Designing a small helical binder for a Bacillus group-specific protein

The site on this Bacillus group-specific protein is largely helical and rich in leucine, isoleucine, methionine and aromatic side chains. Such a surface offers little polar chemistry to steer a partner, so the problem is to cover greasy groups closely without burying an unpaired charge. The structures here are computer models, and every effect on binding is a prediction drawn from them, not a measurement.

Target sequence: MMVDEDLRCEKCEHFFTYKEIEECKTIYCEKLGILVCEDCDKQMKMNDIEKKEQPIMKKFDNLATTLVSKFHGNKVEEVVLENQNMNELELVSLVSEIVQKEMEETLLSVGEGYASEIMIDSFKDIDYRALIAYYKES

Starting binder, 88 residues: SEENLSPEERKYLRLGQNLLLVMGFSDPKLAKQVSKEEPDEFVNDLIKAGKSPKGAKRAARRFLRKAGASKKEIDFKIEIFEELIAQQ

Co-folded model of the target and the binder:
């Protein structure tokens, strides 16, 4: 079977056959900006699932702040790094607004009930200064 | 309300609440299902379970089962969540 010598999986270096290209088995990983085969895509997705199910490491003194960092930290990091010269009070306000927006979207998925009540009560525990300090050091 | 609970009962109620908090962040659809089905019974089970570590785990398993998780998923998530909570 003919292969395309210019087109390969950038993870494992498998050269794609023309049949694989026709069947759309070349997969673009937007996170890394690379082209991968189906096997590498499945392995990367399994690794992402395992990361989400790993113990939530104690990064902060409370669970709510740790969970925000685990599940919404990319948004917080982006804002912190883009505004490194902003004064602390303004940056805290901006980060808190971003986190609240992410939490509102999550709460829509959870819906009204006991789970959402527990989540809303936890929001007062979020330590925005700790989040900012953490991502400034990254 | 936590005001009528012993310190040990509060510890195990908090374990169950923290498991639900982790679930809300990591699996909102599953947390939604549990919240809809038996919220008062679930809360009462957590309070009753707060008398022992086995009771707290039993309540968490019942919570996950009512939310539709398989036995394999329940066993896996309970092990992870226990580790996360114990590291507090």
């Amino acid at each position: 079977m003919m292969v395309d010598e210019d087109l390969r999986c950038e993870k494992c270096e498998h050269f794609f056959t023309y049949k694989e290209i026709e069947e759309c088995k070349t997969i673009y990983c937007e996170k890394l900006g690379i082209l991968v085969c189906e096997d590498c895509d499945k392995q990367m997705k399994m690794n992402d699932i395992e990361k989400k199910e790993q113990p939530i490491m104690k990064k902060f003194d409370n669970l709510a702040t740790t969970l925000v960092s685990k599940f919404h930290g990319n948004k917080v990091e982006e804002v912190v790094l883009e505004n490194q010269n902003m004064n602390e009070l303004e940056l805290v306000s901006l980060v808190s607004e971003i986190v609240q927006k992410e939490m509102e979207e999550t709460l829509l998925s959870v819906g009204e009930g006991y789970a959402s009540e527990i989540m809303i009560d936890s929001f007062k525990d979020i330590d925005y200064r700790a989040l900012i300090a953490y991502y400034k050091e990254s | 309300s936590e005001e009528n609970l012993s310190p040990e009962e509060r510890k195990y109620l908090r374990l169950g609440q923290n498991l639900l908090l982790v679930m809300g962040f990591s699996d909102p659809k599953l947390a939604k299902q549990v919240s809809k089905e038996e919220p008062d019974e679930f809360v009462n089970d957590l309070i009753k379970a707060g008398k022992s570590p086995k009771g707290a785990k039993r309540a968490a398993r019942r919570f996950l089962r009512k939310a539709g998780a398989s036995k394999k998923e329940i066993d896996f998530k309970i092990e992870i969540f226990e580790e996360l909570i114990a590291q507090q």

At the outset, binder helix 1 lies across the site. Its Leu21 touches target Leu63, Leu67, Ile118, Met119 and Ser122, and its Phe25 sits among target Leu67, Val68, Phe71, His72, Met103 and Met119. The following binder loop covers target Ser109 and Val110, and helix 2 meets target Tyr114. Each round alters the parent sequence, meaning the best binder so far.

Round 1. As a variant of the starting binder, E73Q is predicted to bind more strongly. This helix 4 position has no steady target contact as glutamate or glutamine. The pose shifts: binder Phe25 gains a backbone hydrogen bond to target His72 and reaches target Phe123, while binder Leu21 leaves target Leu63 and Leu67. Any benefit of removing the charge appears indirect. E73Q joins the parent sequence.

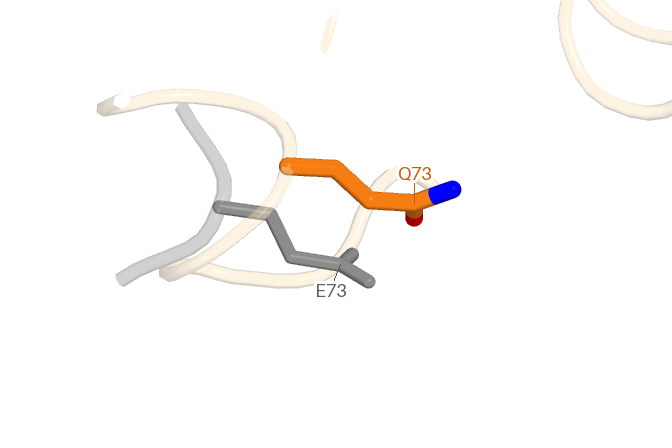
E73Q, with the old binder overlaid on the new pose, the old side chain gray and the new one orange; target residues, blue in these close-ups, are too distant to appear. Only one of the repeated predictions is pictured each time, with dashes for its possible hydrogen bonds; the text follows the consensus of the predictions, so the two can differ.

Round 2. The takeaway for E38M is that predicted binding deteriorates. Neither side chain makes steady target contact from this spot in helix 2. The binder moves, restoring its Leu21 to target Leu63 and Leu67 but pulling its Phe25 from target His72 and Phe123. The methionine may simply be an exposed greasy group with nothing to cover. The swap is dropped.

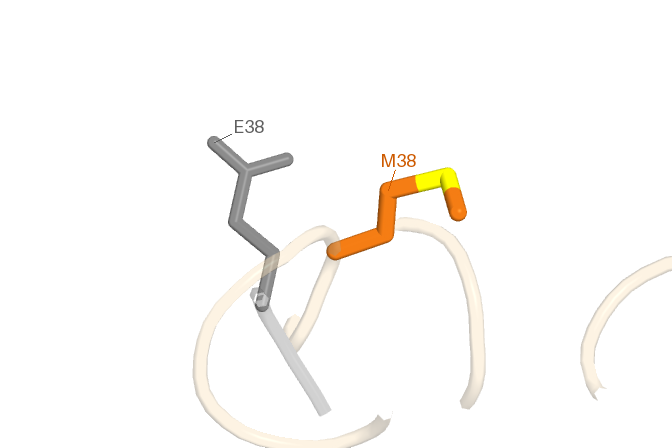
E38M, with no target residue near enough to draw.

Round 3. P28D in the binder is expected to lower affinity. The loop proline rests on target Thr106, whereas aspartate finds no steady partner. A carboxylate is costly to strip of water and probably suits this spot less than a small nonpolar group. Proline stays.

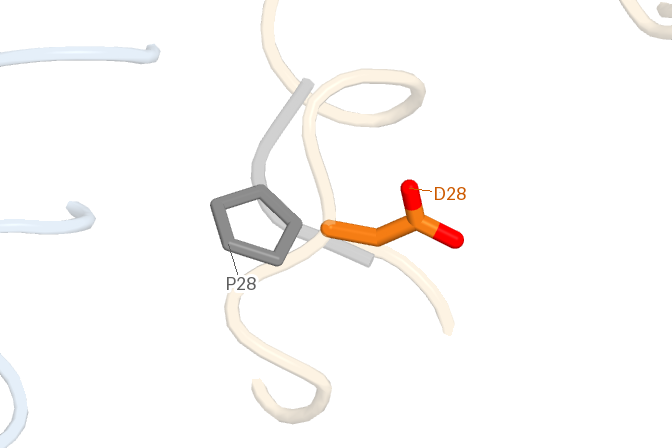
P28D, with the old binder overlaid on the new pose and no target residue in range.

Round 4. Introduced into this binder, L84V is a large predicted setback. Both residues touch target Leu63 from helix 4, but the pose changes, and binder Glu83 loses target Ile56 while binder Phe25 loses its bond to target His72. Valine is shorter and less comfortable in a helix, so it may hold the contact only by reseating the binder. Leucine is kept.

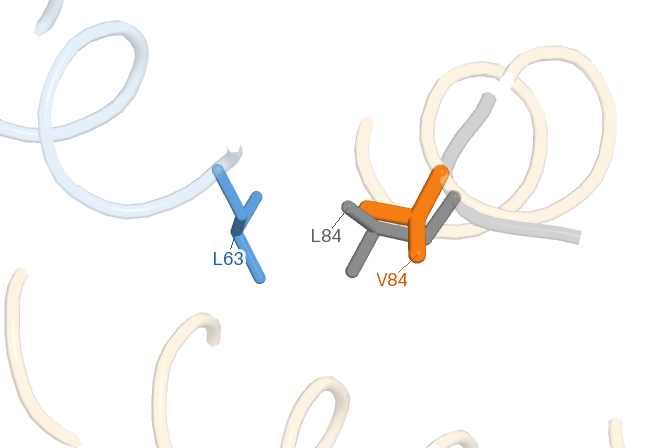
L84V beside target Leu63, with the old binder overlaid on the new pose.

Round 5. After K32D, the modelled binder holds the target more loosely than the parent sequence does. Lysine in this loop lies against target Ser109; aspartate lies against target Val110 instead. As the pose shifts, binder Ser35 loses both its packing and its hydrogen bond at target Val110. A negative charge may be unwelcome beside that valine and nearby target Glu112. The swap is set aside.

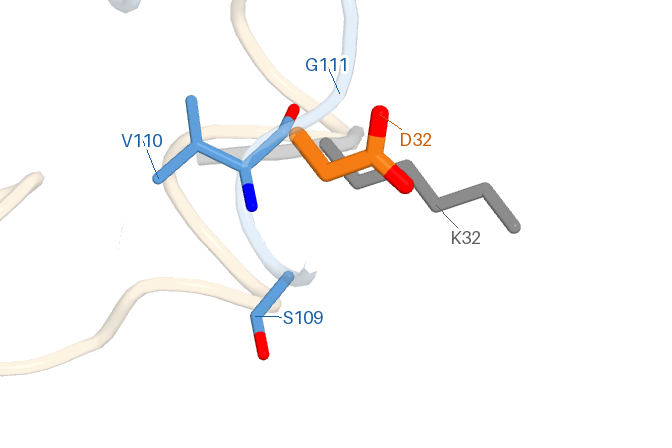
K32D with target Ser109, Val110 and Gly111, the old binder overlaid on the new pose.

Round 6. For P28A, the computed verdict is neutral. Alanine keeps the contact with target Thr106 that proline makes. Alongside the aspartate result, this suggests that a small nonpolar side chain is enough and the ring is dispensable. The parent sequence is unchanged.

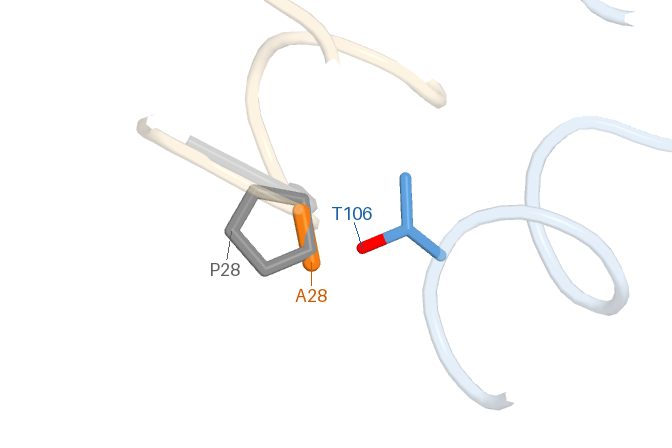
P28A next to target Thr106.

Round 7. The variant carrying L20V, A31I and L84R is a much weaker binder in the model. In a shifted pose, binder position 20 on helix 1 trades target Tyr114 for Ala115 and Ile118, and loop position 31 goes from grazing target Val110 to packing against it. Binder Arg84 has no steady contact where leucine covered target Leu63. That loss is a plausible cause given round 4, but the effects cannot be separated. None is kept.

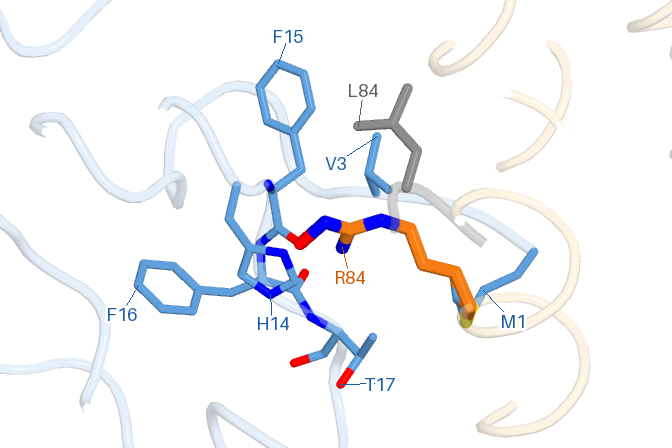
L84R with target Met1, Val3, His14, Phe15, Phe16 and Thr17, the old binder overlaid on the new pose.

Round 8. With L21K, S35K and D40E together, predicted binding deteriorates sharply. In the parent sequence, Leu21 meets target Ile118, Met119 and Ser122, Ser35 hydrogen-bonds to the backbone of target Val110, and Asp40 touches target Tyr114. The variant cannot be placed reliably, so its contacts are unknown. Putting lysine into the greasy center is an obvious suspect, though it is not tested alone. All three are discarded.

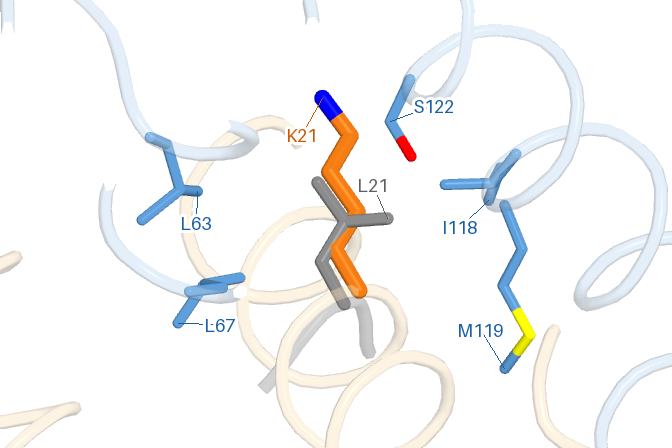
L21K with target Leu63, Leu67, Ile118, Met119 and Ser122.

Round 9. L21V is expected to leave affinity about intact. Valine keeps target Ser122 but no longer reaches Ile118 or Met119. Meanwhile binder Phe25 picks up target Ala64 and Ile126, and the backbone of binder Gly24 bonds to target Thr106, which may compensate for the shorter side chain. Leucine remains.

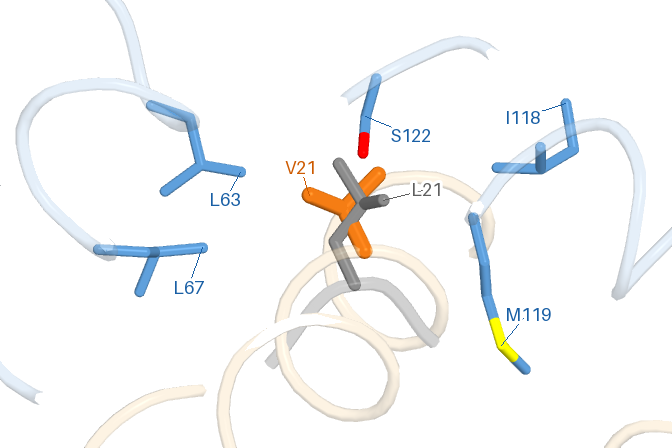
L21V with target Leu63, Leu67, Ile118, Met119 and Ser122.

Round 10. E83A comes out as a setback for predicted binding. Glutamate on helix 4 lies against target Ile56, while alanine only brushes target Pro55. Binder Phe25 also loses target Phe123 and its bond to target His72. The longer side chain seems to help secure this edge, since even glutamate has methylene groups that can pack. The swap is not adopted.

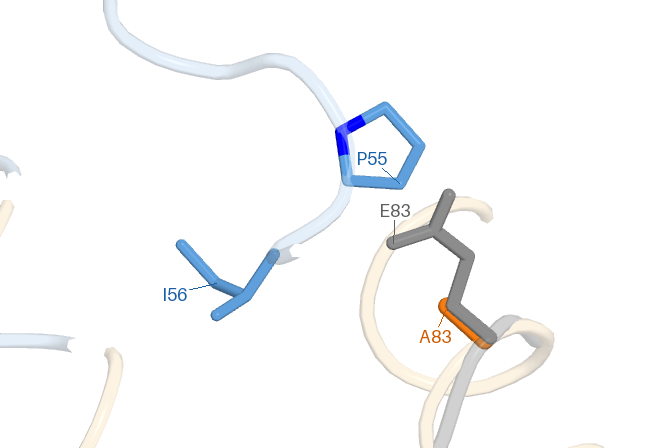
E83A near target Pro55 and Ile56, with the old binder overlaid on the new pose.

Round 11. After S26Q, the binder is predicted to grip more loosely than the parent sequence. Both side chains touch target Phe71 from helix 1, but the pose moves. Binder Gln17 loses its hydrogen bond to target Tyr114, and binder Phe25 loses its bond to target His72. The extra bulk may nudge the helix out of place. Serine stays.

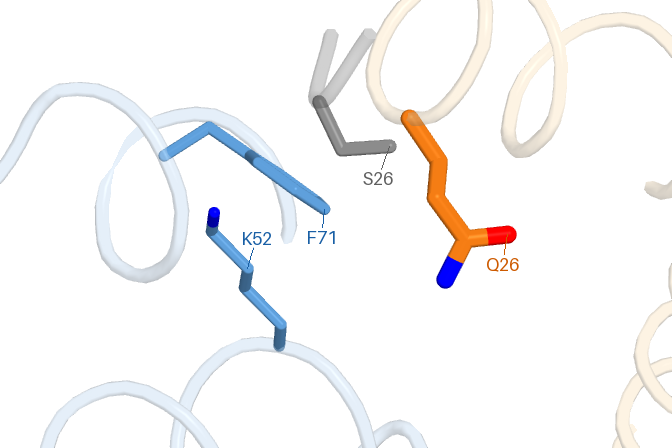
S26Q with target Lys52 and Phe71.

Round 12. For Q33N, A56K and K77Q together, the computed verdict is a gain. These binder positions, in the loop, helix 3 and helix 4 respectively, have no steady target contact before or after. Elsewhere, binder Leu21 regains target Leu63 and Leu67, and binder Leu20 reaches target Ile118. Binder Phe25 gives up target Phe123 and the His72 bond, so neither appears essential. The contacts do not explain the gain, and no single swap can claim it. All three enter the parent sequence.

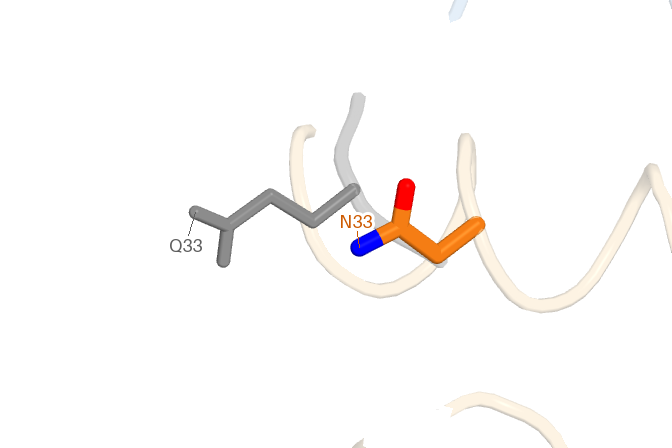
Q33N, with no target residue close enough to show.

Round 13. As a variant of the parent sequence, P39F is a stronger binder by prediction. Proline and phenylalanine both meet target Tyr114 from helix 2, but phenylalanine offers a broader nonpolar face. Binder Lys36 now touches that tyrosine too, and binder Glu83 gains a hydrogen bond to the backbone of target Met57, although binder Ser35 loses one to target Ala115. Better coverage of the tyrosine is a reasonable explanation. P39F is carried forward.

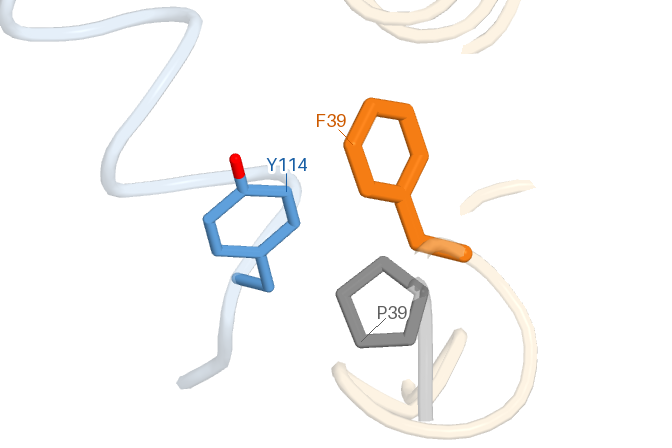
P39F against target Tyr114.

Round 14. The takeaway for G24A is that modelled binding holds steady. Glycine in helix 1 only skims target Thr106, Val110 and Met119, whereas alanine's methyl settles on Met119. Binder Glu83 loses its bond to target Met57. There seems to be room for a methyl but no net reward, and glycine is retained.

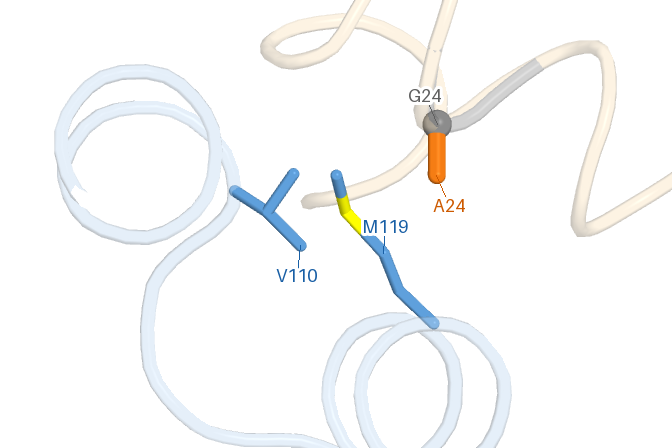
G24A with target Val110 and Met119.

Round 15. I80F is expected to leave affinity roughly where it is. Isoleucine on helix 4 touches target Ile56, and phenylalanine extends that to target Met57, Lys70 and Phe71. The wider footprint brings no clear advantage, and the contacts do not say why. Isoleucine stays.

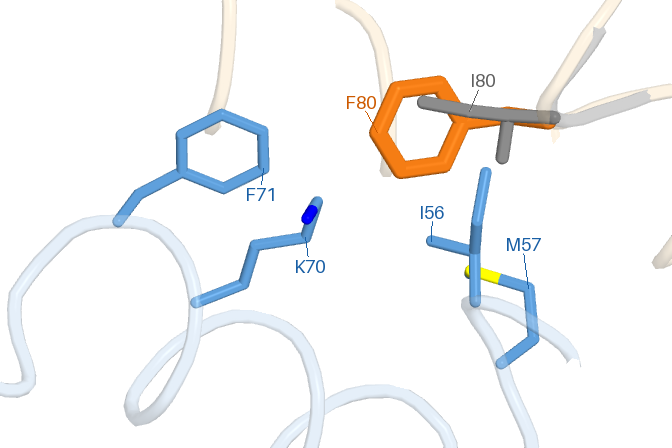
I80F among target Ile56, Met57, Lys70 and Phe71.

Round 16. Introduced into this binder, F39L is a neutral change for predicted binding. Leucine still covers target Tyr114, though binder Leu21 loses target Ile118 and binder Glu83 loses its bonds to the backbone of target Ile56 and Met57. The round 13 gain therefore probably reflects nonpolar bulk, or the removal of proline, more than aromatic stacking. Phenylalanine remains.

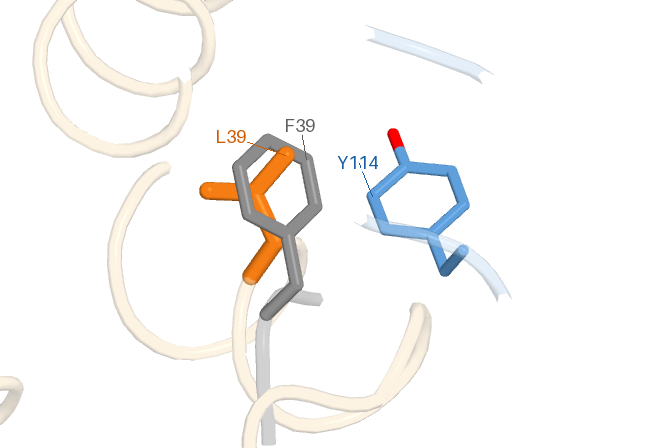
F39L against target Tyr114.

Round 17. After F25L, K32I and N33H, the modelled binder holds on more loosely than the parent sequence. Binder Leu25 keeps target Leu67 and Met103 and adds Phe123, but gives up Val68, Phe71 and Met119. Binder Ile32 adds target Ser109 to the existing Val110 contact, and binder position 33 still has no steady partner. An underfilled pocket at position 25 is a plausible cause, but these swaps are not isolated. The set is dropped.

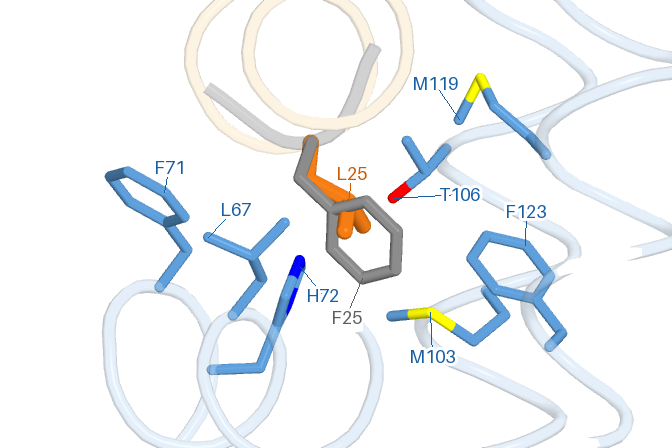
F25L with target Leu67, Phe71, His72, Met103, Thr106, Met119 and Phe123.

Round 18. For K32N, the predicted verdict is neutral. Asparagine touches target Val110 as lysine does, while binder Glu83 loses its bond to target Met57. A positive charge seems unnecessary here, and the aspartate in round 5 may have suffered from its negative charge, although that round used an earlier parent sequence. Lysine is kept.

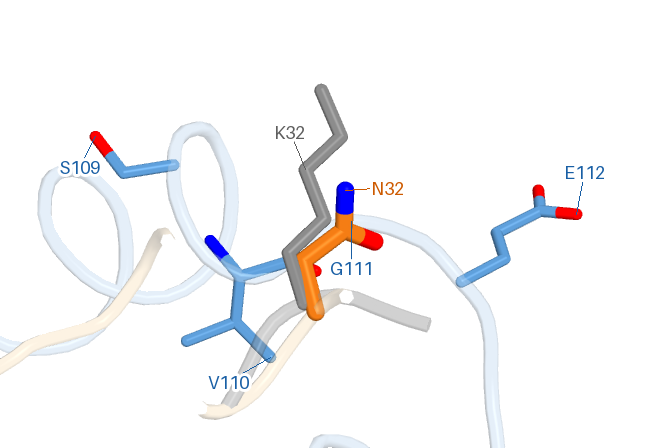
K32N with target Ser109, Val110, Gly111 and Glu112.

Round 19. The V22T variant is computed to be about as effective a binder as the parent sequence. Valine on helix 1 packs against target Leu63 and Leu67, while the similarly shaped but more polar threonine only grazes them. This contact appears to contribute little, and valine stays.

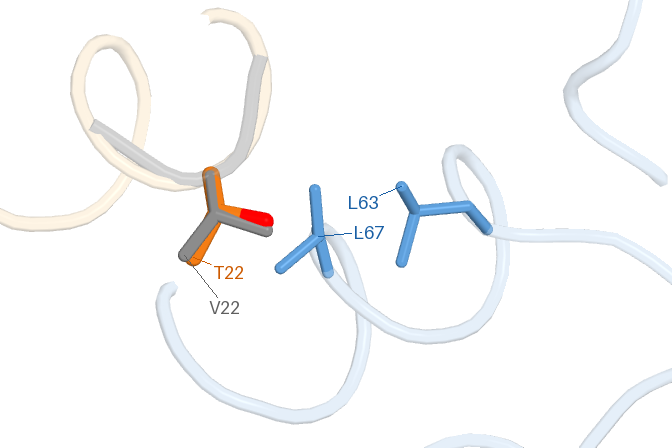
V22T beside target Leu63 and Leu67.

The best design is the parent sequence from round 13, carrying E73Q, Q33N, A56K, K77Q and P39F. It is predicted to bind far better than the start, and its interface is modelled with confidence. Of the changed residues, only Phe39 makes steady contact with the target.

Final binder: SEENLSPEERKYLRLGQNLLLVMGFSDPKLAKNVSKEEFDEFVNDLIKAGKSPKGKKRAARRFLRKAGASKKQIDFQIEIFEELIAQQ

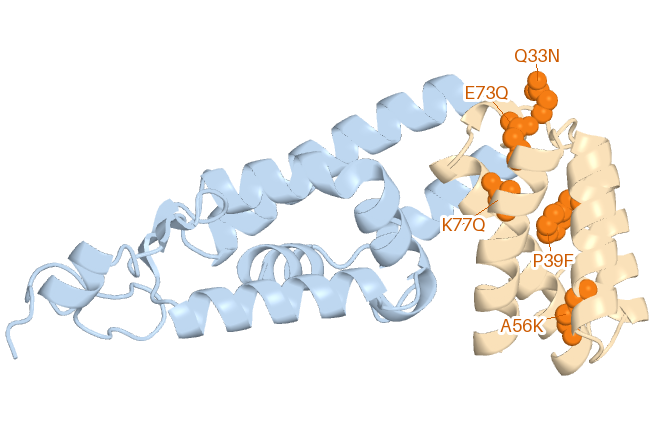
The final complex, with the target pale blue, the binder pale orange and side chains that differ from the start shown as orange spheres.

The predictions favor a nonpolar center on binder helix 1. Phe25 fills the pocket formed by target Leu67, Val68, Phe71, Met103 and Met119, with leucine or valine at binder position 21 beside it. At target Tyr114, they favor a sizeable hydrophobic residue at binder position 39, either phenylalanine or leucine, with binder Gln17 supplying a hydrogen bond. On helix 4, they favor Leu84 against target Met57 and Leu63, and the long side chain of Glu83 along target Pro55 to Met57. Small residues suit binder positions 26 and 28, while positions 22, 24 and 80 accept the alternatives tried.

The predictions argue against aspartate at binder positions 28 and 32, glutamine at 26, methionine at 38, and shortening 83 or 84. Charge at 21 or 84 and a smaller residue at 25 also look risky, though that evidence comes only from combined swaps. Added contacts alone do not ensure better predicted binding, and positions that never touch the target can still change it.